# Substitutions in an antibody Fv against a metal-dependent hydrolase

The target was a metal-dependent hydrolase from the Patescibacteria group.

Target sequence: MLAATHAVVGAMIAASVSRPELGYMAAVVSHPVLDFFPHWDLHTRYSQRTKMAILSTSLTDAAIGMGIGWWLFGSQVETTTLFITMFLAQIFDWFEAPFHLFDWHFAPFINIKRLQSWWHTKLGLPWGLVPQMAIFALAIYFAQVN

Starting Fv, with each chain numbered sequentially: VH: QVQLQESGPGLVKPSETLSLTCTVSGFSVGYYKLHWVRQAPGKGLEWLGVIQKLGTAFYNTPFTSRLTISVDTSKNQFSLKLSSVTAADTAVYYCARTAYHALDHWGQGTLVTVSS VL: EIVLTQSPDFQSVTPKEKVTITCRASQSVRYRLHWYQQKPDQSPKLLIKHASTLLSGIPSRFSGSGSGTDFTLTINSLEAEDAATYYCQQRYNYPWTFGQGTKLEIK

Structure prediction before any mutation:
């Protein structure tokens, strides 16, 4: 899924748990779970895109997600805990970045890339955005009632 | 430094509208959930309602037809309007904010008396 | 609506003694219960959030426990300044509700 979607799920997890360390573990696990379901994301056709395009779109995606998570849940969760949890929800994307940007095709980076390729299920547009729109709608609702 | 302060008329006639403003400093009204709570003389605390980040308000059940809570982000204020008041609405009115799910900062309160 | 019933309504207590105040909810509120202190002619002050988390600046003689429906506020060695009315409050569901209050006086 988009890094933005992972960040928003991370923010929801942070707002749901009473102990930050449980939230951290749940956020890391949430990444492969969400990517198992059919979706569209910015990893589509990475090999066909310039490194500058990959960098700019990936940073924008991650930043938008963290911004949305902070706007929705920043008053409910201590700032440091919130951002750590959102980052951990995106952690596999961050470990994959050197593989694409710096051509670091050695351990552990190649191992992370292989693992993520194994669990991803992709859809084209527009149907690949449906589960992500549902997640954002749930996050907005949860922020209101939580 | 976080502060909230209630302001408005101390006396309101029956059947008229009670109108209060809470002026806040040290934070933005648009970022936190903001509440009104009242306390009749010698009685306990009664939660009136909340206004949320997206401008959605939830009101306590007895007040759903009479109570309006609104926010003015340009003045960093939020307000309460309670219509059709009676002597039973005589109370000290508090504004408060929620941070980390608790009412962590309260205003000093303002007494509103409903009397002819 | 979730009703919170506090016990006792009123208690007169000798300084240095232990005081226990209970709050019972009509349905489970999990850990989503807070305790407030209100001294005469003052605004309420948050003491304990999430059933048991003591706010910074609150004396360690205060503690909270419980989950679900049964909650307890404990003052282990009562001081004269602790004379106040204490409220529990649930934030599990809207509308948020308060207990009826427990007034403590010093003998």
């Amino acid at each position: 899924m988009l890094a933005a979607t992972h960040a928003v799920v991370g923010a929801m997890i942070a707002a749901s748990v009473s102990r930050p360390e449980l939230g951290y573990m749940a956020a890391v696990v949430s990444h492969p779970v969400l990517d198992f379901f059919p979706h569209w994301d910015l990893h589509t056709r990475y090999s066909q895109r310039t490194k500058m395009a990959i960098l700019s779109t990936s940073l924008t995606d991650a930043a938008i997600g963290m911004g949305i998570g902070w706007w929705l849940f920043g008053s409910q969760v201590e700032t440091t805990t919130l951002f750590i949890t959102m980052f951990l929800a995106q952690i596999f994307d961050w470990f994959e970045a050197p593989f694409h940007l710096f051509d670091w095709h050695f351990a552990p980076f190649i191992n992370i890339k292989r693992l993520q390729s194994w669990w991803h299920t992709k859809l084209g547009l527009p149907w690949g955005l449906v589960p992500q729109m549902a997640i954002f709608a749930l996050a907005i609702y949860f922020a209101q009632v939580n | 430094q976080v502060q909230l302060q209630e302001s408005g008329p101390g006396l309101v006639k029956p059947s008229e509208t009670l109108s209060l403003t809470c002026t806040v400093s040290g934070f933005s009204v648009g970022y936190y959930k903001l509440h009104w709570v009242r306390q009749a003389p010698g009685k306990g605390l009664e939660w009136l309602g909340v206004i949320q980040k997206l401008g959605t308000a939830f009101y306590n059940t007895p007040f759903t037809s009479r109570l309006t809570i609104s926010v003015d982000t340009s003045k960093n204020q939020f307000s309460l309007k309670l219509s059709s008041v009676t002597a039973a609405d005589t109370a000290v009115y508090y504004c408060a904010r929620t941070a980390y799910h608790a009412l962590d900062h309260w205003g000093q309160g303002t007494l509103v008396t409903v009397s002819s | 609506e979730i009703v919170l019933t506090q016990s006792p309504d009123f208690q007169s207590v000798t300084p240095k003694e232990k005081v226990t105040i209970t709050c019972r909810a009509s349905q489970s509120v999990r850990y989503r219960l807070h305790w407030y202190q209100q001294k005469p002619d003052q605004s309420p002050k948050l003491l304990i959030k999430h059933a048991s988390t003591l706010l910074s600046g609150i004396p360690s003689r205060f503690s909270g426990s419980g989950s679900g429906t049964d909650f307890t506020l404990t003052i282990n060695s009562l001081e004269a300044e602790d004379a106040a009315t204490y409220y529990c409050q649930q934030r599990y569901n809207y509308p948020w509700t308060f207990g009826q209050g427990t007034k403590l006086e010093i003998k």

Nothing was measured at the bench: all structures and effects on binding were a model's predictions.

## Heavy Tyr31Phe

The first variant carried heavy Tyr31Phe in CDR-H1, and computed binding went up relative to the start. The tyrosine had hydrogen-bonded to the backbone of target Trp70 and rested against Gly74 and Ser75. Phenylalanine gave up that bond but packed against target Trp70, Trp71, Gly74 and Ser75, while its backbone hydrogen-bonded to Ser75. Heavy Lys53 also gained packing against target Trp71 and Leu72.

Removing the hydroxyl probably let the ring settle against the two tryptophans, a nonpolar fit worth more than the lost bond. This variant became the current lead.

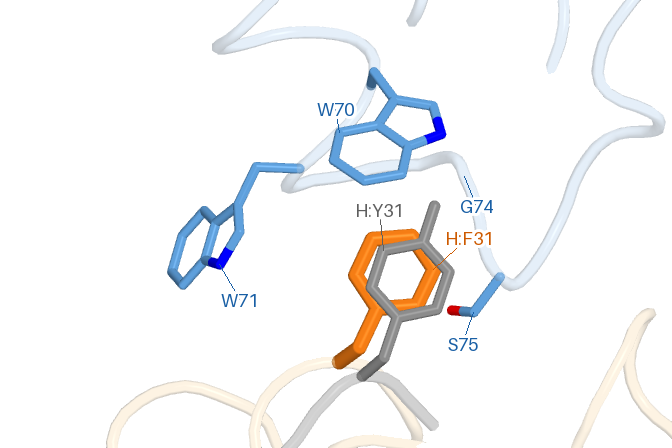
Heavy Tyr31Phe, with the old side chain in gray, the new one in orange, and target Trp70, Trp71, Gly74 and Ser75 in blue. Here and below, any dashes link polar atoms that lie close in one sampled model; the description keeps to bonds found in a majority of the models.

## Heavy Phe31Val

With heavy Phe31Val, computed binding went down sharply from the current lead. The model could not place this variant with confidence, so there were no new contacts to inspect. Valine is hydrophobic but short and branched, and it presumably could not span the helical surface from target Trp70 to Ser75 as the ring had. Phenylalanine stayed.

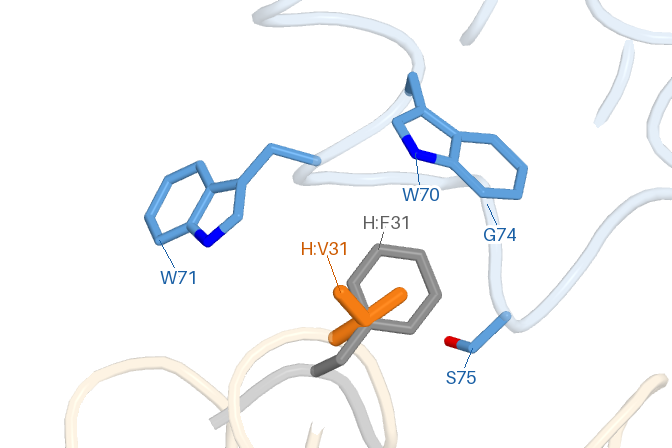
Heavy Phe31Val beside target Trp70, Trp71, Gly74 and Ser75.

## Heavy Phe31Asp

Heavy Phe31Asp was far inferior to the current lead by the score. It too gave no reliable bound structure and was dropped. Aspartate would bring a small, charged group to the target tryptophans where the phenyl ring had lain, probably losing the packing and adding the cost of stripping water from a carboxylate.

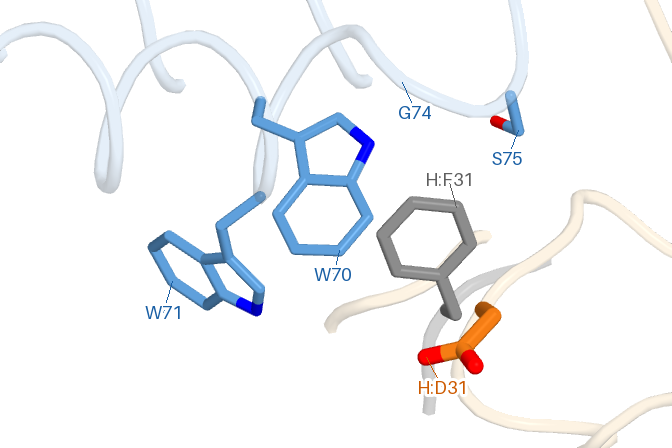
Heavy Phe31Asp with target Trp70, Trp71, Gly74 and Ser75.

## Heavy Tyr32Gly

One residue along CDR-H1, heavy Tyr32Gly sent computed binding down steeply. The tyrosine had packed against target Ser75, and no trustworthy arrangement emerged for the glycine variant. That modest contact hardly explained so large a loss. The ring may also have braced the loop that presents heavy Phe31, whereas glycine would loosen it. The tyrosine was kept.

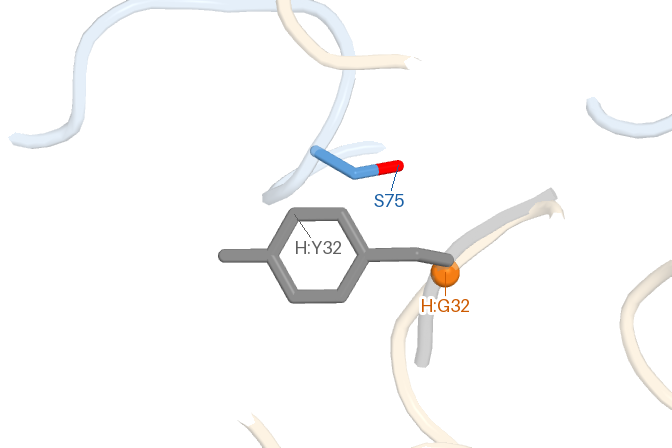
Heavy Tyr32Gly next to target Ser75.

## Heavy Tyr100Glu

In CDR-H3, heavy Tyr100Glu left computed binding about where it was. The tyrosine had made a backbone-to-backbone hydrogen bond with target Ser75 and lain along Gln76, Val77 and Glu78, where the helix gives way to a loop. Glutamate kept the bond and the packing against target Val77 and Glu78, but not Gln76. Elsewhere, heavy Leu54 picked up a contact with target Gln144.

The ring therefore seemed dispensable when another fairly long side chain could reach the target loop. With no clear gain, the substitution was not carried forward.

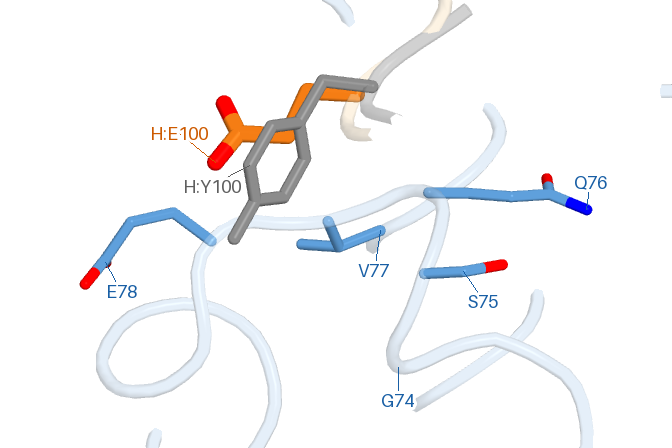
Heavy Tyr100Glu along target Gly74, Ser75, Gln76, Val77 and Glu78.

## Heavy Gln52Thr

Heavy Gln52Thr, in CDR-H2, was roughly level with the current lead by the score. Glutamine had packed against target Gln144 and hydrogen-bonded to its backbone, and threonine likewise offered that residue both packing and a hydrogen bond. Heavy Leu54 gained contact with target Gln144, while heavy Lys53 lost its packing against target Leu72. It looked like an even trade, and the current lead stood.

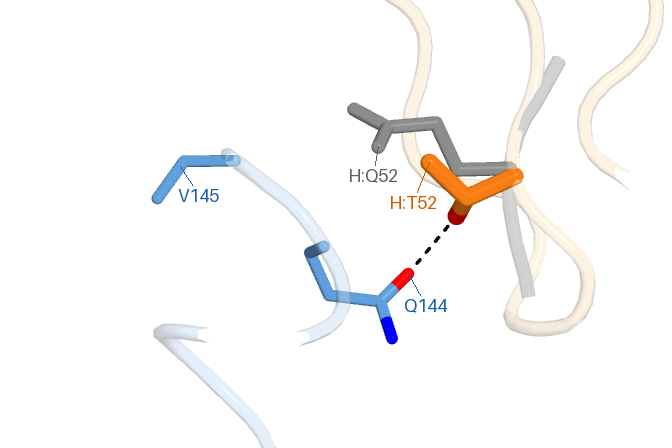
Heavy Gln52Thr near target Gln144 and Val145.

## Heavy Phe31His

Computed binding went down a long way with heavy Phe31His. The complex was too uncertain to show what replaced the phenylalanine's contacts. Histidine retains a flat ring, but a smaller and much more polar one. Taken with valine and aspartate, it suggested that the patch around target Trp70 and Trp71 favored size and nonpolar character together. Phenylalanine again stayed.

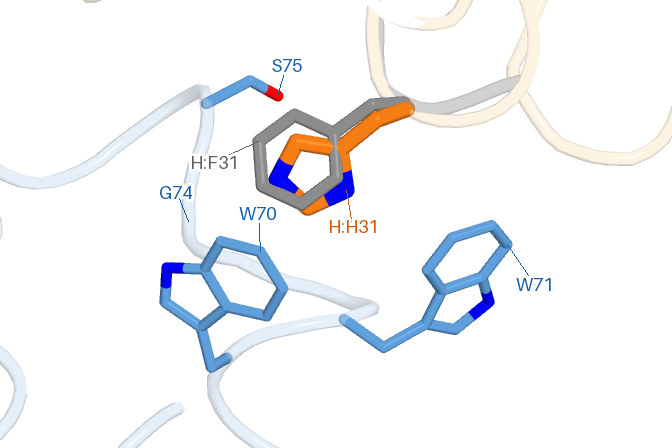
Heavy Phe31His shown with target Trp70, Trp71, Gly74 and Ser75.

## Heavy Phe31Tyr and heavy Tyr32Gly

The variant combining heavy Phe31Tyr with heavy Tyr32Gly was greatly inferior by the score. The two original rings had together covered target Trp70, Trp71, Gly74 and Ser75, and the new pair could not be positioned reliably.

Both substitutions had been seen separately. Tyrosine at heavy position 31 was less favorable than phenylalanine but had supported an interface in the starting design, whereas glycine at heavy position 32 had caused a large loss alone. The glycine was thus the likelier main cause, and neither was adopted.

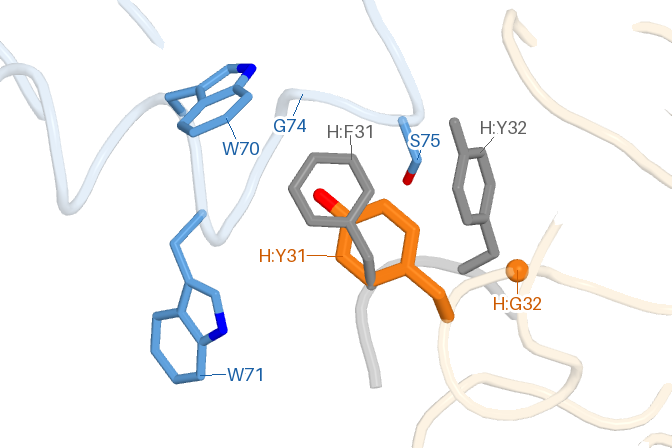
Heavy Phe31Tyr and heavy Tyr32Gly with target Trp70, Trp71, Gly74 and Ser75.

## Heavy Ala99Gln and light Arg91Ser

Heavy Ala99Gln in CDR-H3 came together with light Arg91Ser in CDR-L3, and computed binding went up. Heavy position 99 only grazed target Ser75, whether as alanine or glutamine. Light Arg91 had brushed target Asn146, and the serine made no lasting contact with the target.

The visible gain lay elsewhere, in a new hydrogen bond from light Arg32 to target Asn146. Removing one bulky, positive side chain may have let another approach, or the glutamine may have adjusted CDR-H3. Neither substitution was tested alone, so the credit could not be assigned. Both entered the current lead.

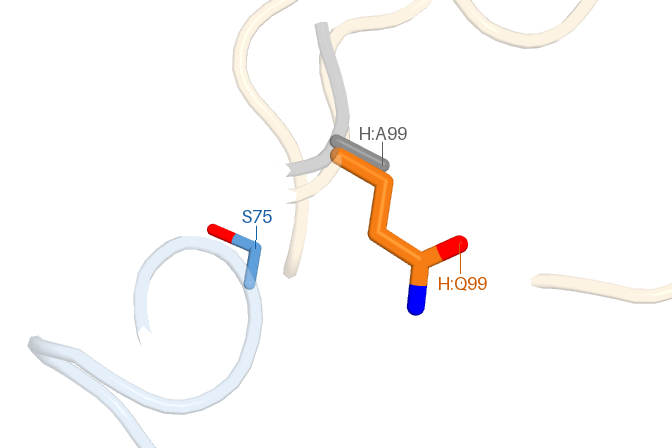
Heavy Ala99Gln beside target Ser75.

## Heavy Tyr100Ser

Against the updated lead, heavy Tyr100Ser was inferior by the score. Serine preserved the main-chain hydrogen bond with target Ser75 but lost the tyrosine's packing against Ser75, Gln76, Val77 and Glu78. Heavy Gln99 gained packing against target Ser75, evidently too little to compensate.

Glutamate had been tolerated here in the earlier lead, so the likely requirement was enough length to lie against target Val77 and Glu78. The tyrosine was retained.

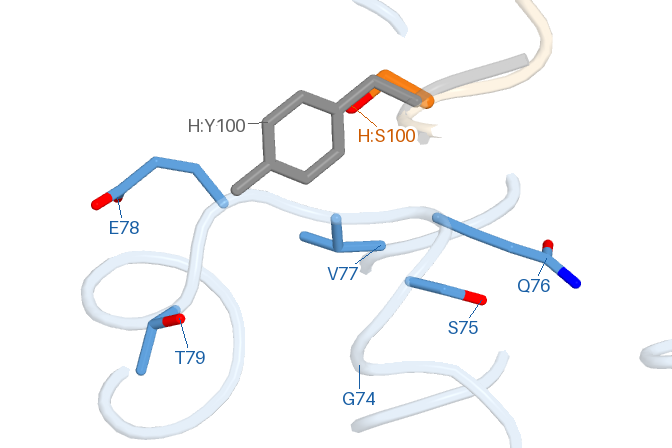
Heavy Tyr100Ser along the target stretch from Gly74 to Thr79.

## Heavy Leu54Phe

Heavy Leu54Phe, in CDR-H2, brought computed binding down. Leucine had leaned on target Trp71, and phenylalanine extended this to Leu72 and Ile140, but heavy Lys53 lost its own packing against target Trp71. The ring suited these hydrophobic partners chemically, yet it may have crowded its neighbor out of a more useful position. Reaching more of the target was not enough, and leucine remained.

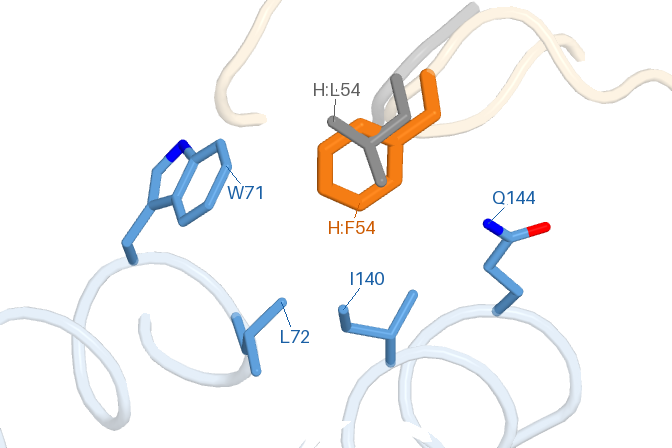
Heavy Leu54Phe among target Trp71, Leu72, Ile140 and Gln144.

## Heavy His101Gln

By the score, heavy His101Gln in CDR-H3 was far inferior to the current lead. Histidine had packed against target Gln76 and Asn146, linking two segments distant in sequence. The glutamine variant yielded no dependable complex and was set aside. Glutamine can mimic some of histidine's hydrogen bonding, so the loss suggested that the flat, rigid shape of the ring mattered.

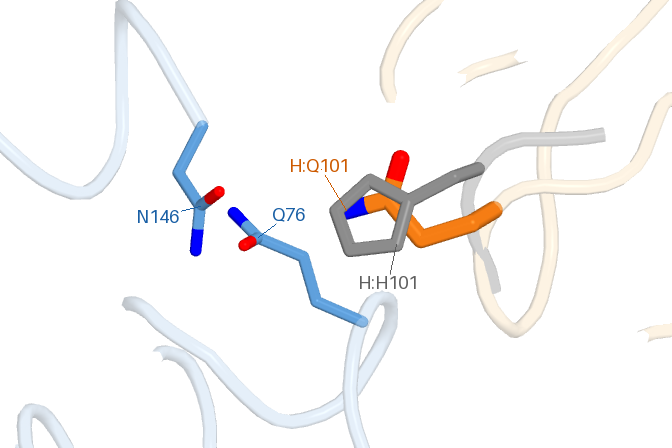
Heavy His101Gln with target Gln76 and Asn146.

## Heavy Gln52Val

Heavy Gln52Val was superior to the current lead by the score. Valine kept the packing against target Gln144 but could not replace glutamine's hydrogen bond to its backbone. Other residues stepped in: the backbone of heavy Lys53 bonded to target Gln144, light Tyr94 bonded to that residue's backbone, and heavy Leu54 reached target Ile140.

A compact, nonpolar side chain probably let the surrounding loops close in on this helix. Size alone was unlikely to be the reason, since the similarly shaped but polar threonine had brought no gain, although in an earlier lead. The valine variant became the current lead.

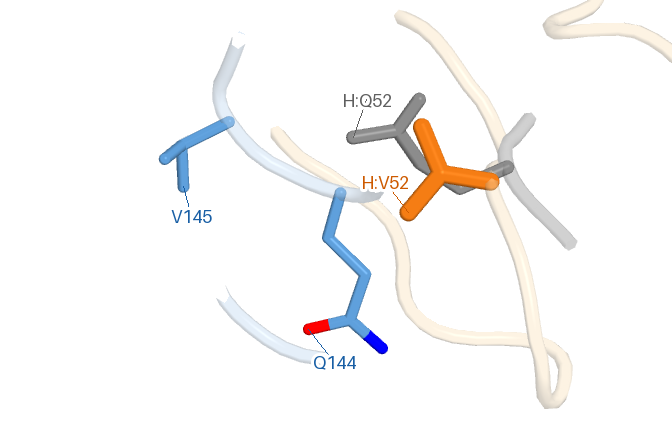
Heavy Gln52Val near target Gln144 and Val145.

## Heavy Gly30Pro

Computed binding was essentially unchanged by heavy Gly30Pro in CDR-H1. Glycine had made only glancing contact with target Trp71. With proline, the backbone at this position hydrogen-bonded to that tryptophan, but heavy Phe31 lost its packing against target Gly74 and Ser75. The stiffer loop seemed to exchange one interaction for another, and glycine was kept.

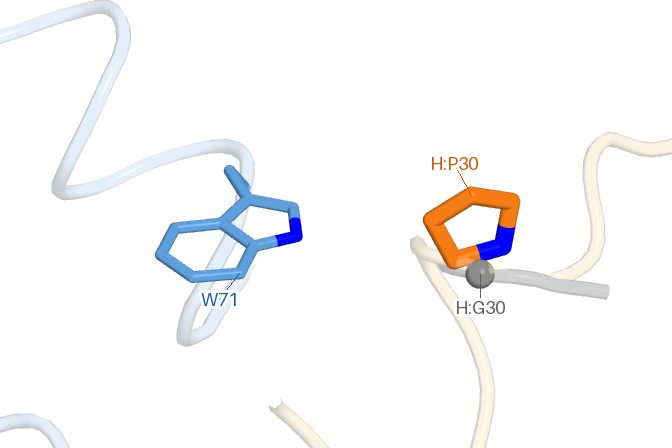
Heavy Gly30Pro next to target Trp71.

## Heavy Leu54Val

Heavy Leu54Val was about equal to the current lead by the score. Leucine had packed against target Trp71 and Ile140, whereas the shorter valine merely skimmed those residues and Gln144. That packing apparently contributed little. Considered alongside phenylalanine, the result suggested that this position tolerated trimming better than added bulk. The current lead kept its leucine.

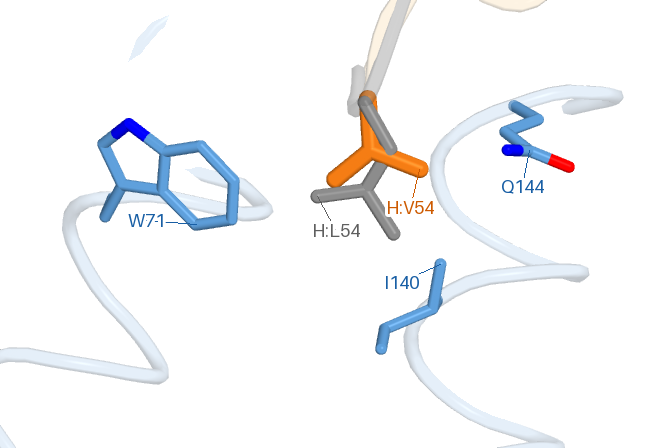
Heavy Leu54Val with target Trp71, Ile140 and Gln144.

## Heavy His101Thr and light Arg32Thr

When heavy His101Thr was paired with light Arg32Thr in CDR-L1, computed binding went down drastically. The histidine had lain against target Gln76 and Asn146, and the arginine had hydrogen-bonded to that same asparagine. No convincing bound arrangement was found with the threonines, which were probably too short to maintain these contacts.

Replacing the histidine with glutamine had already been very costly, so its loss might have sufficed here, but the arginine's share was never isolated. Neither substitution was kept.

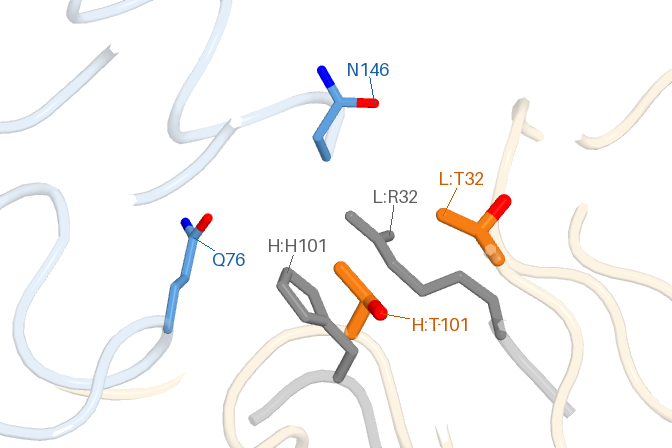
Heavy His101Thr and light Arg32Thr with target Gln76 and Asn146.

## The resulting design

The best design overall carried heavy Tyr31Phe, Gln52Val and Ala99Gln, together with light Arg91Ser. It was far superior to the start by the score, and its interface was predicted with confidence.

Final sequence: VH: QVQLQESGPGLVKPSETLSLTCTVSGFSVGFYKLHWVRQAPGKGLEWLGVIVKLGTAFYNTPFTSRLTISVDTSKNQFSLKLSSVTAADTAVYYCARTQYHALDHWGQGTLVTVSS VL: EIVLTQSPDFQSVTPKEKVTITCRASQSVRYRLHWYQQKPDQSPKLLIKHASTLLSGIPSRFSGSGSGTDFTLTINSLEAEDAATYYCQQSYNYPWTFGQGTKLEIK

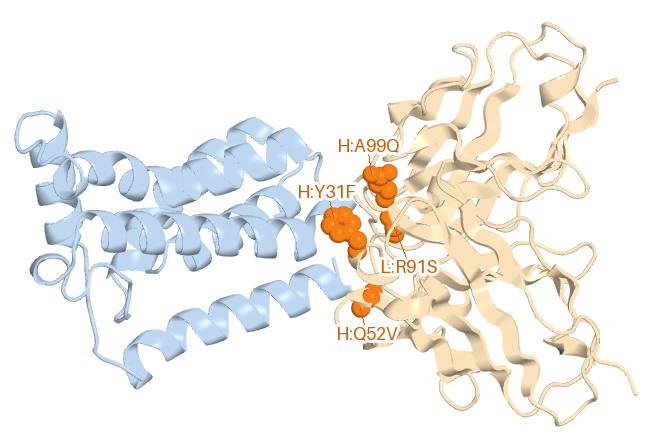
The whole final complex, with the target in pale blue, the binder in pale orange, and side chains that differ from the start as orange spheres.

## What the predictions favored

The predictions favored a binder that held two parts of the target at once, mostly through the heavy chain. On the first, target Trp70 to Glu78, they preferred a large, nonpolar ring at heavy position 31, with phenylalanine ahead of tyrosine and heavy Tyr32 alongside. Heavy position 100 bonded to target Ser75 through its backbone, but also appeared to need a side chain long enough to reach Val77 and Glu78.

On the second, target Ile140 to Asn146, they favored a small, nonpolar valine at heavy position 52, with heavy Lys53, Thr56 and Phe58 and light Tyr94 gathered around target Gln144. Heavy Lys33, never varied, hydrogen-bonded to the backbone of target Ala143, Gln144 and Asn146. The ring of heavy His101 bridged the two parts, and the pairing of heavy Gln99 with light Ser91 came with a bond from light Arg32 to target Asn146.

The changes to avoid, by these predictions, were valine, aspartate or histidine at heavy position 31, glycine at heavy 32, a bulky phenylalanine at heavy 54, a short serine at heavy 100, and the loss of heavy His101, alone or together with light Arg32.